# Editing a nanobody against a Fusarium CFEM protein

The target, a CFEM domain-containing extracellular membrane protein from the Fusarium oxysporum species complex: MQFLSLLVLLAPVASSCGDNTYRCKNPDKSTAEEQAVTTKICSSLGNGYCYCNHRAEWFCDTFGEDINKFKRSCEDQGENWYWVDC

The starting nanobody: EVQLVESGGGQVETGGSLRLSCQASGSISSVLLFAWFRQRPGKEREFVATIAVDTDITTYGSSVKGRFTISRDNAKSTVYLQMNSLKPEDTAVYYCYALLTLGQSWGQGTQVTVSS

Computed backbone of the complex, before any changes:
């Protein structure tokens, strides 16, 4: 059982998103508005984007201190804003 | 609002290289990122590479990382995909893509065929 390295090799080849990739979500907002918020925060951190195949949505590729900065920035947009991972 | 036209596809032997081009026109100032996707025979369309317009930060799909390079020439409004060390499994229709502030745009696709 080597195991998880095999699982890593089987990680979705079609997905650009790896660990620590996030998107802002709000059930009361359109996908376009969620995308605009995600893009604004991601660009302000200077981070790149990845495409999450199983969600068919663009995510912010974060690492280090930017992980928590991104998450807090999503929540700070107001009521019902949260984040999801790919 | 944004039109994307790919070129540079064709047939190449395993281990070879090709460079795809995507010329963008229209409301280009609204583009947040450019990307390449591909559709292999019998498979769903899959992500290949992306470049963010404001930062030029790039990200790649795991099957192409280290072999493919996305780049752009802002003065020519052109996005490139340099494909090296090509394999038969890279055979696909390659699509240029742009994410806009309001919506998205797709090119018509260009065929890449990698022969053994």
């Amino acid at each position: 059982m080597q195991f998880l390295s095999l699982l890593v090799l089987l990680a979705p080849v079609a997905s650009s998103c790896g660990d620590n990739t996030y998107r802002c979500k709000n059930p009361d907002k359109s996908t376009a508005e969620e995308q605009a918020v995600t893009t604004k925060i991601c660009s302000s951190l200077g981070n790149g984007y990845c495409y999450c195949n199983h969600r068919a949505e663009w995510f912010c590729d974060t690492f280090g201190e930017d992980i928590n900065k991104f998450k807090r920035s999503c929540e700070d947009q107001g009521e019902n804003w949260y984040w999801v991972d790919c | 609002e944004v039109q994307l036209v790919e070129s540079g596809g064709g047939q190449v032997e395993t281990g070879g290289s090709l460079r795809l081009s995507c010329q963008a026109s229209g409301s280009i100032s609204s583009v947040l990122l450019f990307a390449w996707f591909r559709q292999r025979p019998g498979k769903e369309r899959e992500f290949v590479a992306t470049i963010a317009v404001d930062t030029d930060i790039t990200t790649y799909g795991s099957s192409v990382k280290g072999r493919f390079t996305i780049s752009r020439d802002n003065a020519k409004s052109t996005v490139y995909l340099q494909m090296n060390s090509l394999k038969p499994e890279d055979t696909a229709v390659y699509y240029c893509y742009a994410l806009l502030t309001l919506g998205q745009s797709w090119g018509q696709g260009t065929q890449v065929t990698v022969s053994s």

The site spans the target's helical residues between A32 and S43, a loop at G46 to G48, and strand residues including Y49, Y51 and W58. Side chains from all three nanobody CDRs and the framework surround target W58. Numbering runs sequentially along each chain.

All structures and outcomes here are computed, and none has been tested by experiment. Each candidate edits the template, the best binder so far, and is compared with it.

## L33->Y + L99->E

The binder's L33, in CDR1, rests against target Y49 and W58, while its L99, in CDR3, meets target Q35 and W58. What do tyrosine and glutamate do here?

They bring a large predicted loss, with no reliable pose. Extra bulk or a partly buried charge could be responsible.

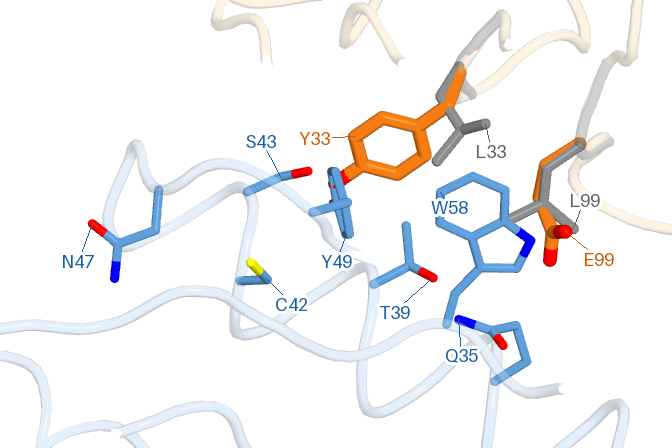
L33->Y + L99->E overlaid on the template's pose near target Q35, Y49 and W58, with old side chains gray, new ones orange and target residues blue. These views use one predicted model apiece and draw its polar contacts as dashes; the text counts only contacts that most of the models share.

## L33->G

What happens when binder L33 gives up the side chain that touches target Y49 and W58?

Predicted affinity decreases sharply, and the binding position becomes uncertain. Glycine probably leaves a gap against the rings and loosens CDR1.

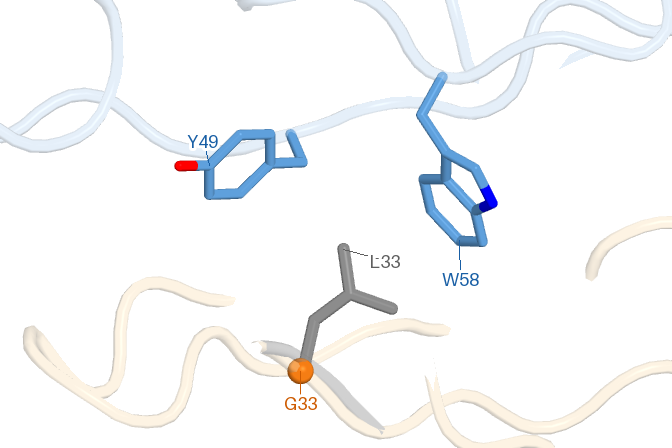
L33->G overlaid on the template's pose, with target Y49 and W58.

## A52->I + L99->Q

Binder A52, in CDR2, has no consistent target contact, while L99 touches target Q35 and W58. How do isoleucine and glutamine fare?

The pair gives a large predicted loss and no dependable pose. Isoleucine may crowd the interface, or glutamine may be too polar beside the tryptophan.

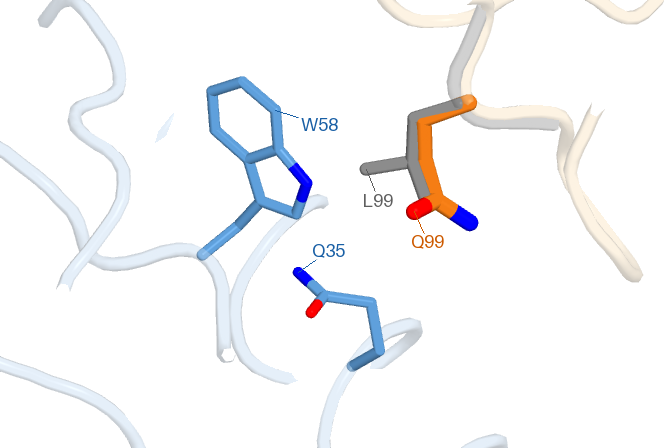
L99->Q overlaid on the template's pose, with target Q35 and W58.

## I28->T + T50->V

Binder I28, in CDR1, makes no lasting contact, and T50, in CDR2, leans on target W58. What comes of making the first more polar and the second less so?

Predicted affinity increases, and this becomes the template. T28 stays off the interface, and V50 still meets target W58. Trading a hydroxyl for a methyl plausibly suits that ring, though neither edit is tried alone.

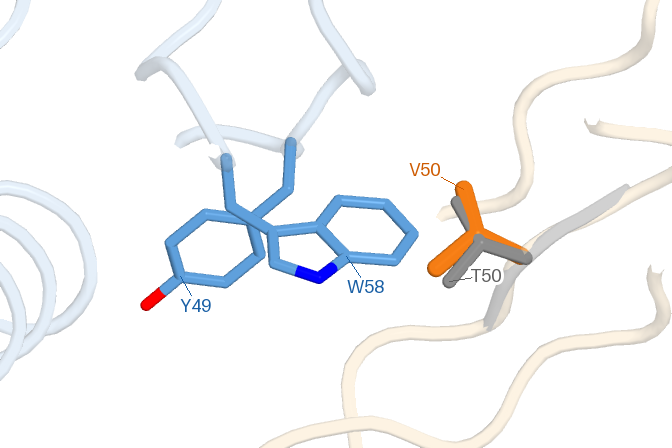
T50->V beside target Y49 and W58.

## L32->W + L99->V

In this template, binder L32 in CDR1 touches target T39, and L99 touches Q35 and W58. What if one grows and the other shrinks?

The result is a predicted loss. Both new residues keep the same partners, so the contacts offer no explanation, though shorter valine might fill its space less well.

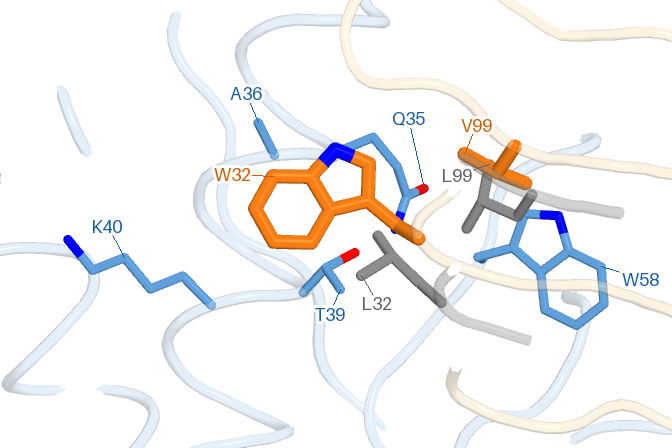
L32->W + L99->V with target Q35, T39 and W58.

## L33->T + A52->K

Binder A52 now touches target Y49, and L33 lies against Y49 and W58. What do lysine at 52 and threonine at 33 change?

Predicted affinity decreases steeply, and no convincing pose emerges. Threonine offers the rings less nonpolar surface, while lysine may be too long or unsuitably charged.

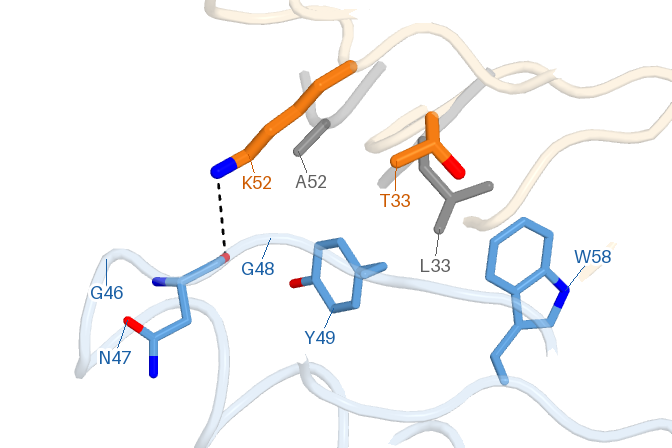
L33->T + A52->K near target N47, Y49 and W58.

## A35->R + L99->Y

Binder A35, in CDR1, and L99 both contact target W58, with L99 also reaching Q35. How does the site respond to larger side chains?

A large predicted loss follows, without a trustworthy pose. Arginine and tyrosine can both interact well with tryptophan, but there may be too little room here.

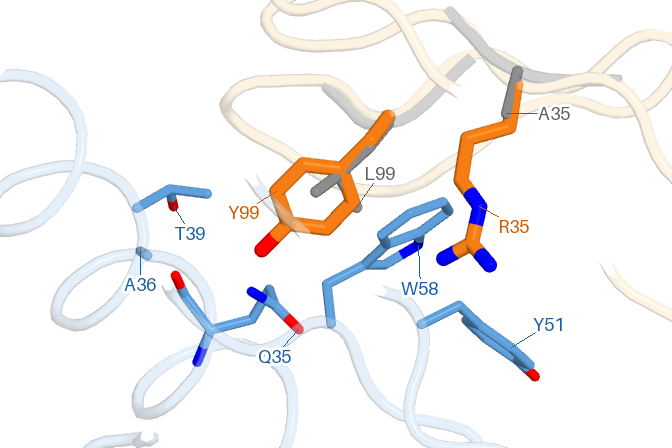
A35->R + L99->Y overlaid on the template's pose, with target Q35, Y51 and W58.

## A52->M

What does flexible methionine do in place of binder A52, which sits against target Y49?

Predicted affinity decreases. M52 still touches that tyrosine, but binder L32 loses target T39, suggesting that the longer side chain nudges the binder out of its fit.

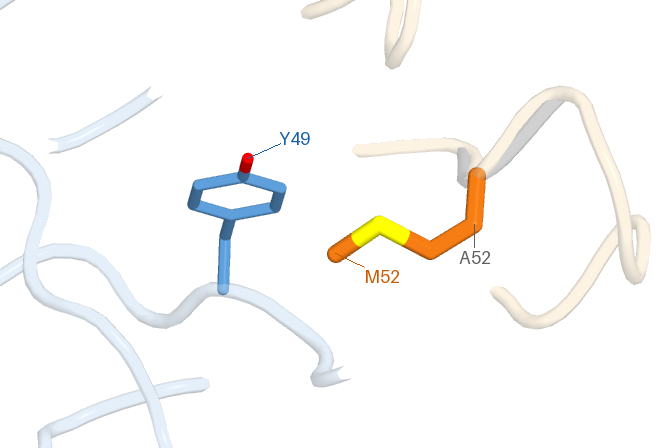
A52->M beside target Y49, with the old binder overlaid on the new pose.

## L33->F + V50->T

Binder L33 touches target Y49 and W58, and V50 touches W58. What happens with a ring at 33 and threonine back at 50?

This is a predicted loss. Both keep their partners, and T50 adds a hydrogen bond to target Y49's backbone. Binder F47 picks up target C50 and binder T59 picks up target G48, but binder A52 and I57 lose target Y49 and G48, respectively. The rearranged contacts apparently fit less well overall.

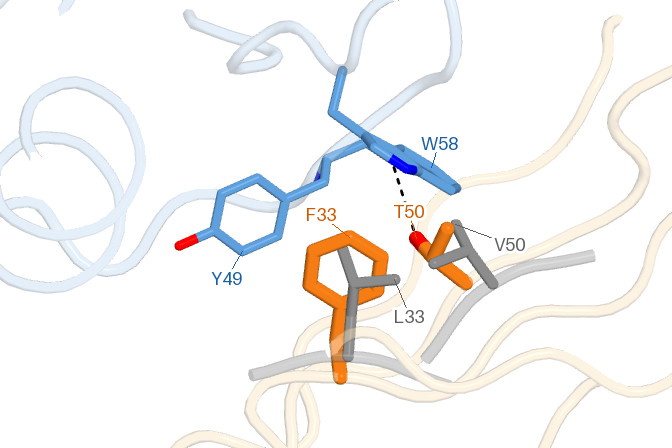
L33->F + V50->T with target Y49 and W58.

## F34->T + V53->A

Neither binder F34 in CDR1 nor V53 in CDR2 consistently touches the target. Does shrinking them matter?

Predicted affinity is essentially unchanged, and the template stays. The replacements also make no regular contact, which probably explains the indifference.

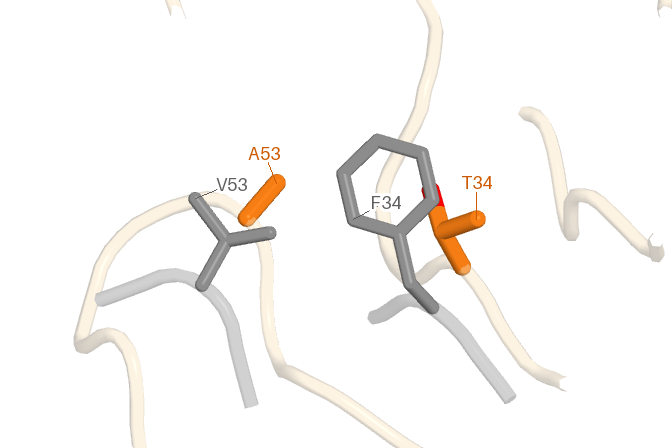
F34->T + V53->A, with no target residue close enough to draw.

## L33->N + L99->F

These binder leucines share target W58, with L33 also on Y49 and L99 on Q35. How do asparagine and phenylalanine compare?

They produce a large predicted loss and leave the pose unresolved. Asparagine is probably a poor partner for the rings, and phenylalanine may add crowding.

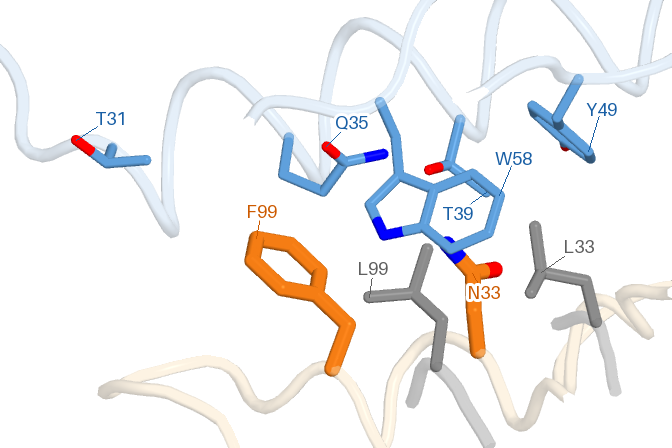
L33->N + L99->F with target Q35, Y49 and W58.

## L33->Y

What does tyrosine alone do in place of binder L33, against target Y49 and W58?

Predicted affinity decreases greatly, with no credible pose, so this edit needs no help from glutamate at 99. Since the F33 candidate keeps a pose, tyrosine's hydroxyl may be hard to accommodate, although that candidate also differs at 50.

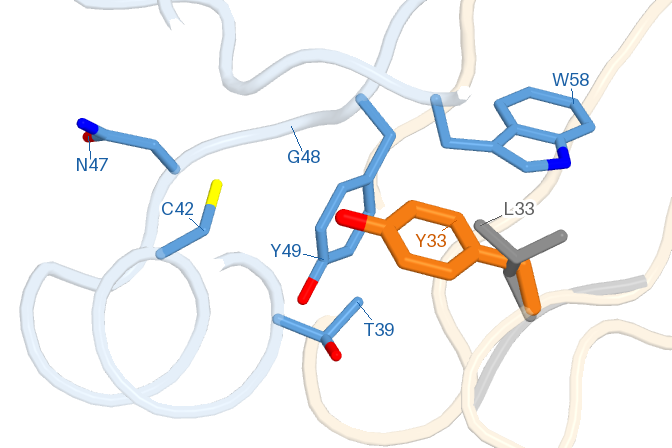
L33->Y overlaid on the template's pose near target T39, Y49 and W58.

## L33->T + I57->N

Binder I57, in CDR2, lies on target N47 and G48, and L33 on Y49 and W58. What if both turn polar?

The outcome is a large predicted loss, and the pose shifts. T33 keeps its partners, but N57 leaves the target loop. Binder L32 and L99 now reach target Y49, while binder A52 loses it and binder F47 loses target W58. Binder T59 trades its hydrogen bond to Y49's backbone for contact with target S16. Reduced nonpolar surface may let the binder slide.

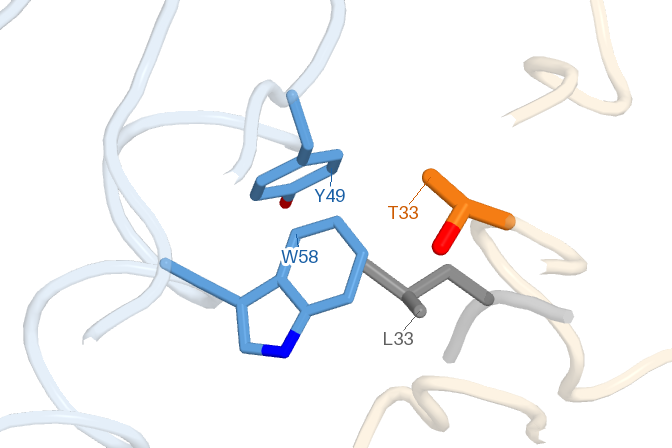
L33->T beside target Y49 and W58.

## A52->D

Binder A52 offers target Y49 only a methyl group. What does a carboxylate do there?

It delivers a large predicted gain and becomes the template. D52 stays against target Y49 and hydrogen-bonds to both it and S43. Binder L33 adds target T39 and binder T59 settles against Y49, although binder I57 loses target G48. Aspartate likely supplies acceptors at the right distance for the two hydroxyl-bearing residues, which alanine and methionine cannot do well.

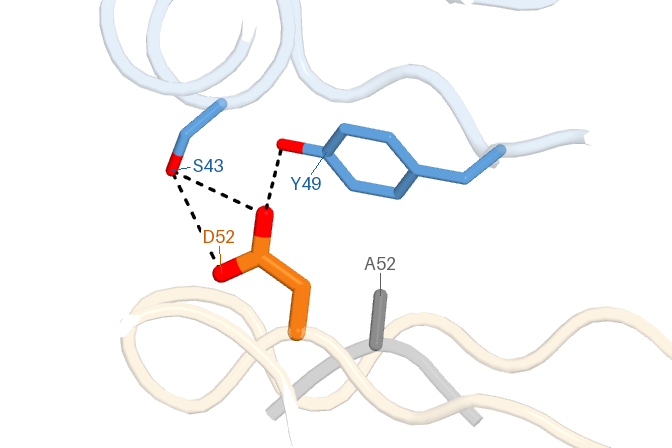
A52->D with target S43 and Y49.

## I57->V + L102->T

Binder I57 now rests on target G46 and N47, while L102, in CDR3, has no stable contact. What comes of trimming both?

Predicted affinity increases, and both edits join the template. V57 only grazes target G46, N47 and G48, and T102 brushes target A32. Such faint contacts do not explain the improvement or show which edit matters.

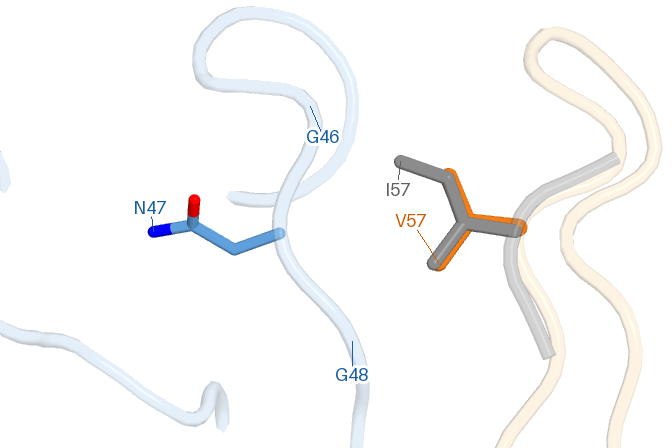
I57->V beside target G46, N47 and G48.

## D52->V + V57->Y

Binder D52 hydrogen-bonds to target S43 and Y49, and V57 skims the G46 to G48 loop. How do valine and tyrosine perform?

They cause a large predicted loss. V52 touches target Y49 without either hydrogen bond, and Y57 lies on target G48. Binder L33 loses target T39, binder T55 loses target S43, and binder T59 loses its bond to Y49's backbone. Removing the carboxylate is a likely cause, though tyrosine may contribute.

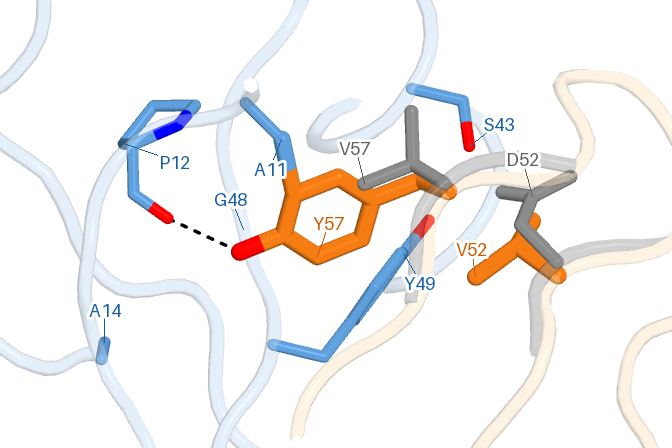
D52->V + V57->Y near target S43, G48 and Y49, with the old binder overlaid on the new pose.

## What this target wants

The best design carries I28->T + T50->V + A52->D + I57->V + L102->T, with a confidently modelled interface and a large predicted gain over the start.

Its sequence: EVQLVESGGGQVETGGSLRLSCQASGSTSSVLLFAWFRQRPGKEREFVAVIDVDTDVTTYGSSVKGRFTISRDNAKSTVYLQMNSLKPEDTAVYYCYALLTTGQSWGQGTQVTVSS

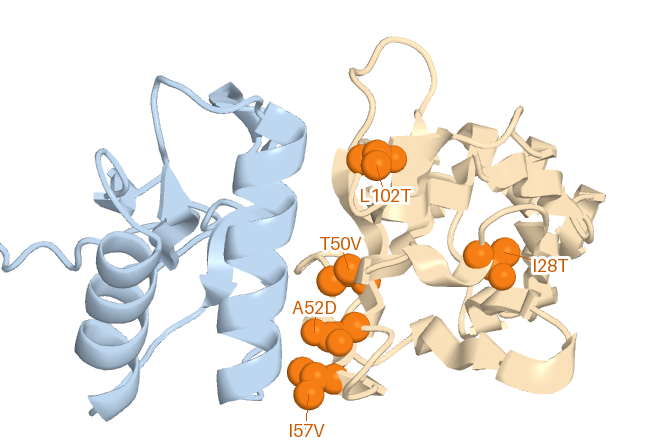
The final complex, with the target pale blue, the binder pale orange and side chains that differ from the start as orange spheres.

The predictions favor a close, mostly nonpolar fit around target W58, made by binder L33, A35, V50 and L99, with framework F37 and F47 also covering target Y51. Binder Y97 adds a hydrogen bond to W58, and binder L32 meets target A36 and T39. Leucine fares best at 33 and 99, though 99 is only ever changed alongside another position.

Beside that patch, they favor short polar side chains: binder D52 bonding to target S43 and Y49, T55 against S43, and T59 bonding to Y49's backbone. Aspartate at 52 is the clearest single improvement.

The predictions disfavor glycine or tyrosine at binder 33 and methionine at 52. With less certainty, since these come from paired edits, they also discourage extra bulk or charge around target W58 and other replacements at 52.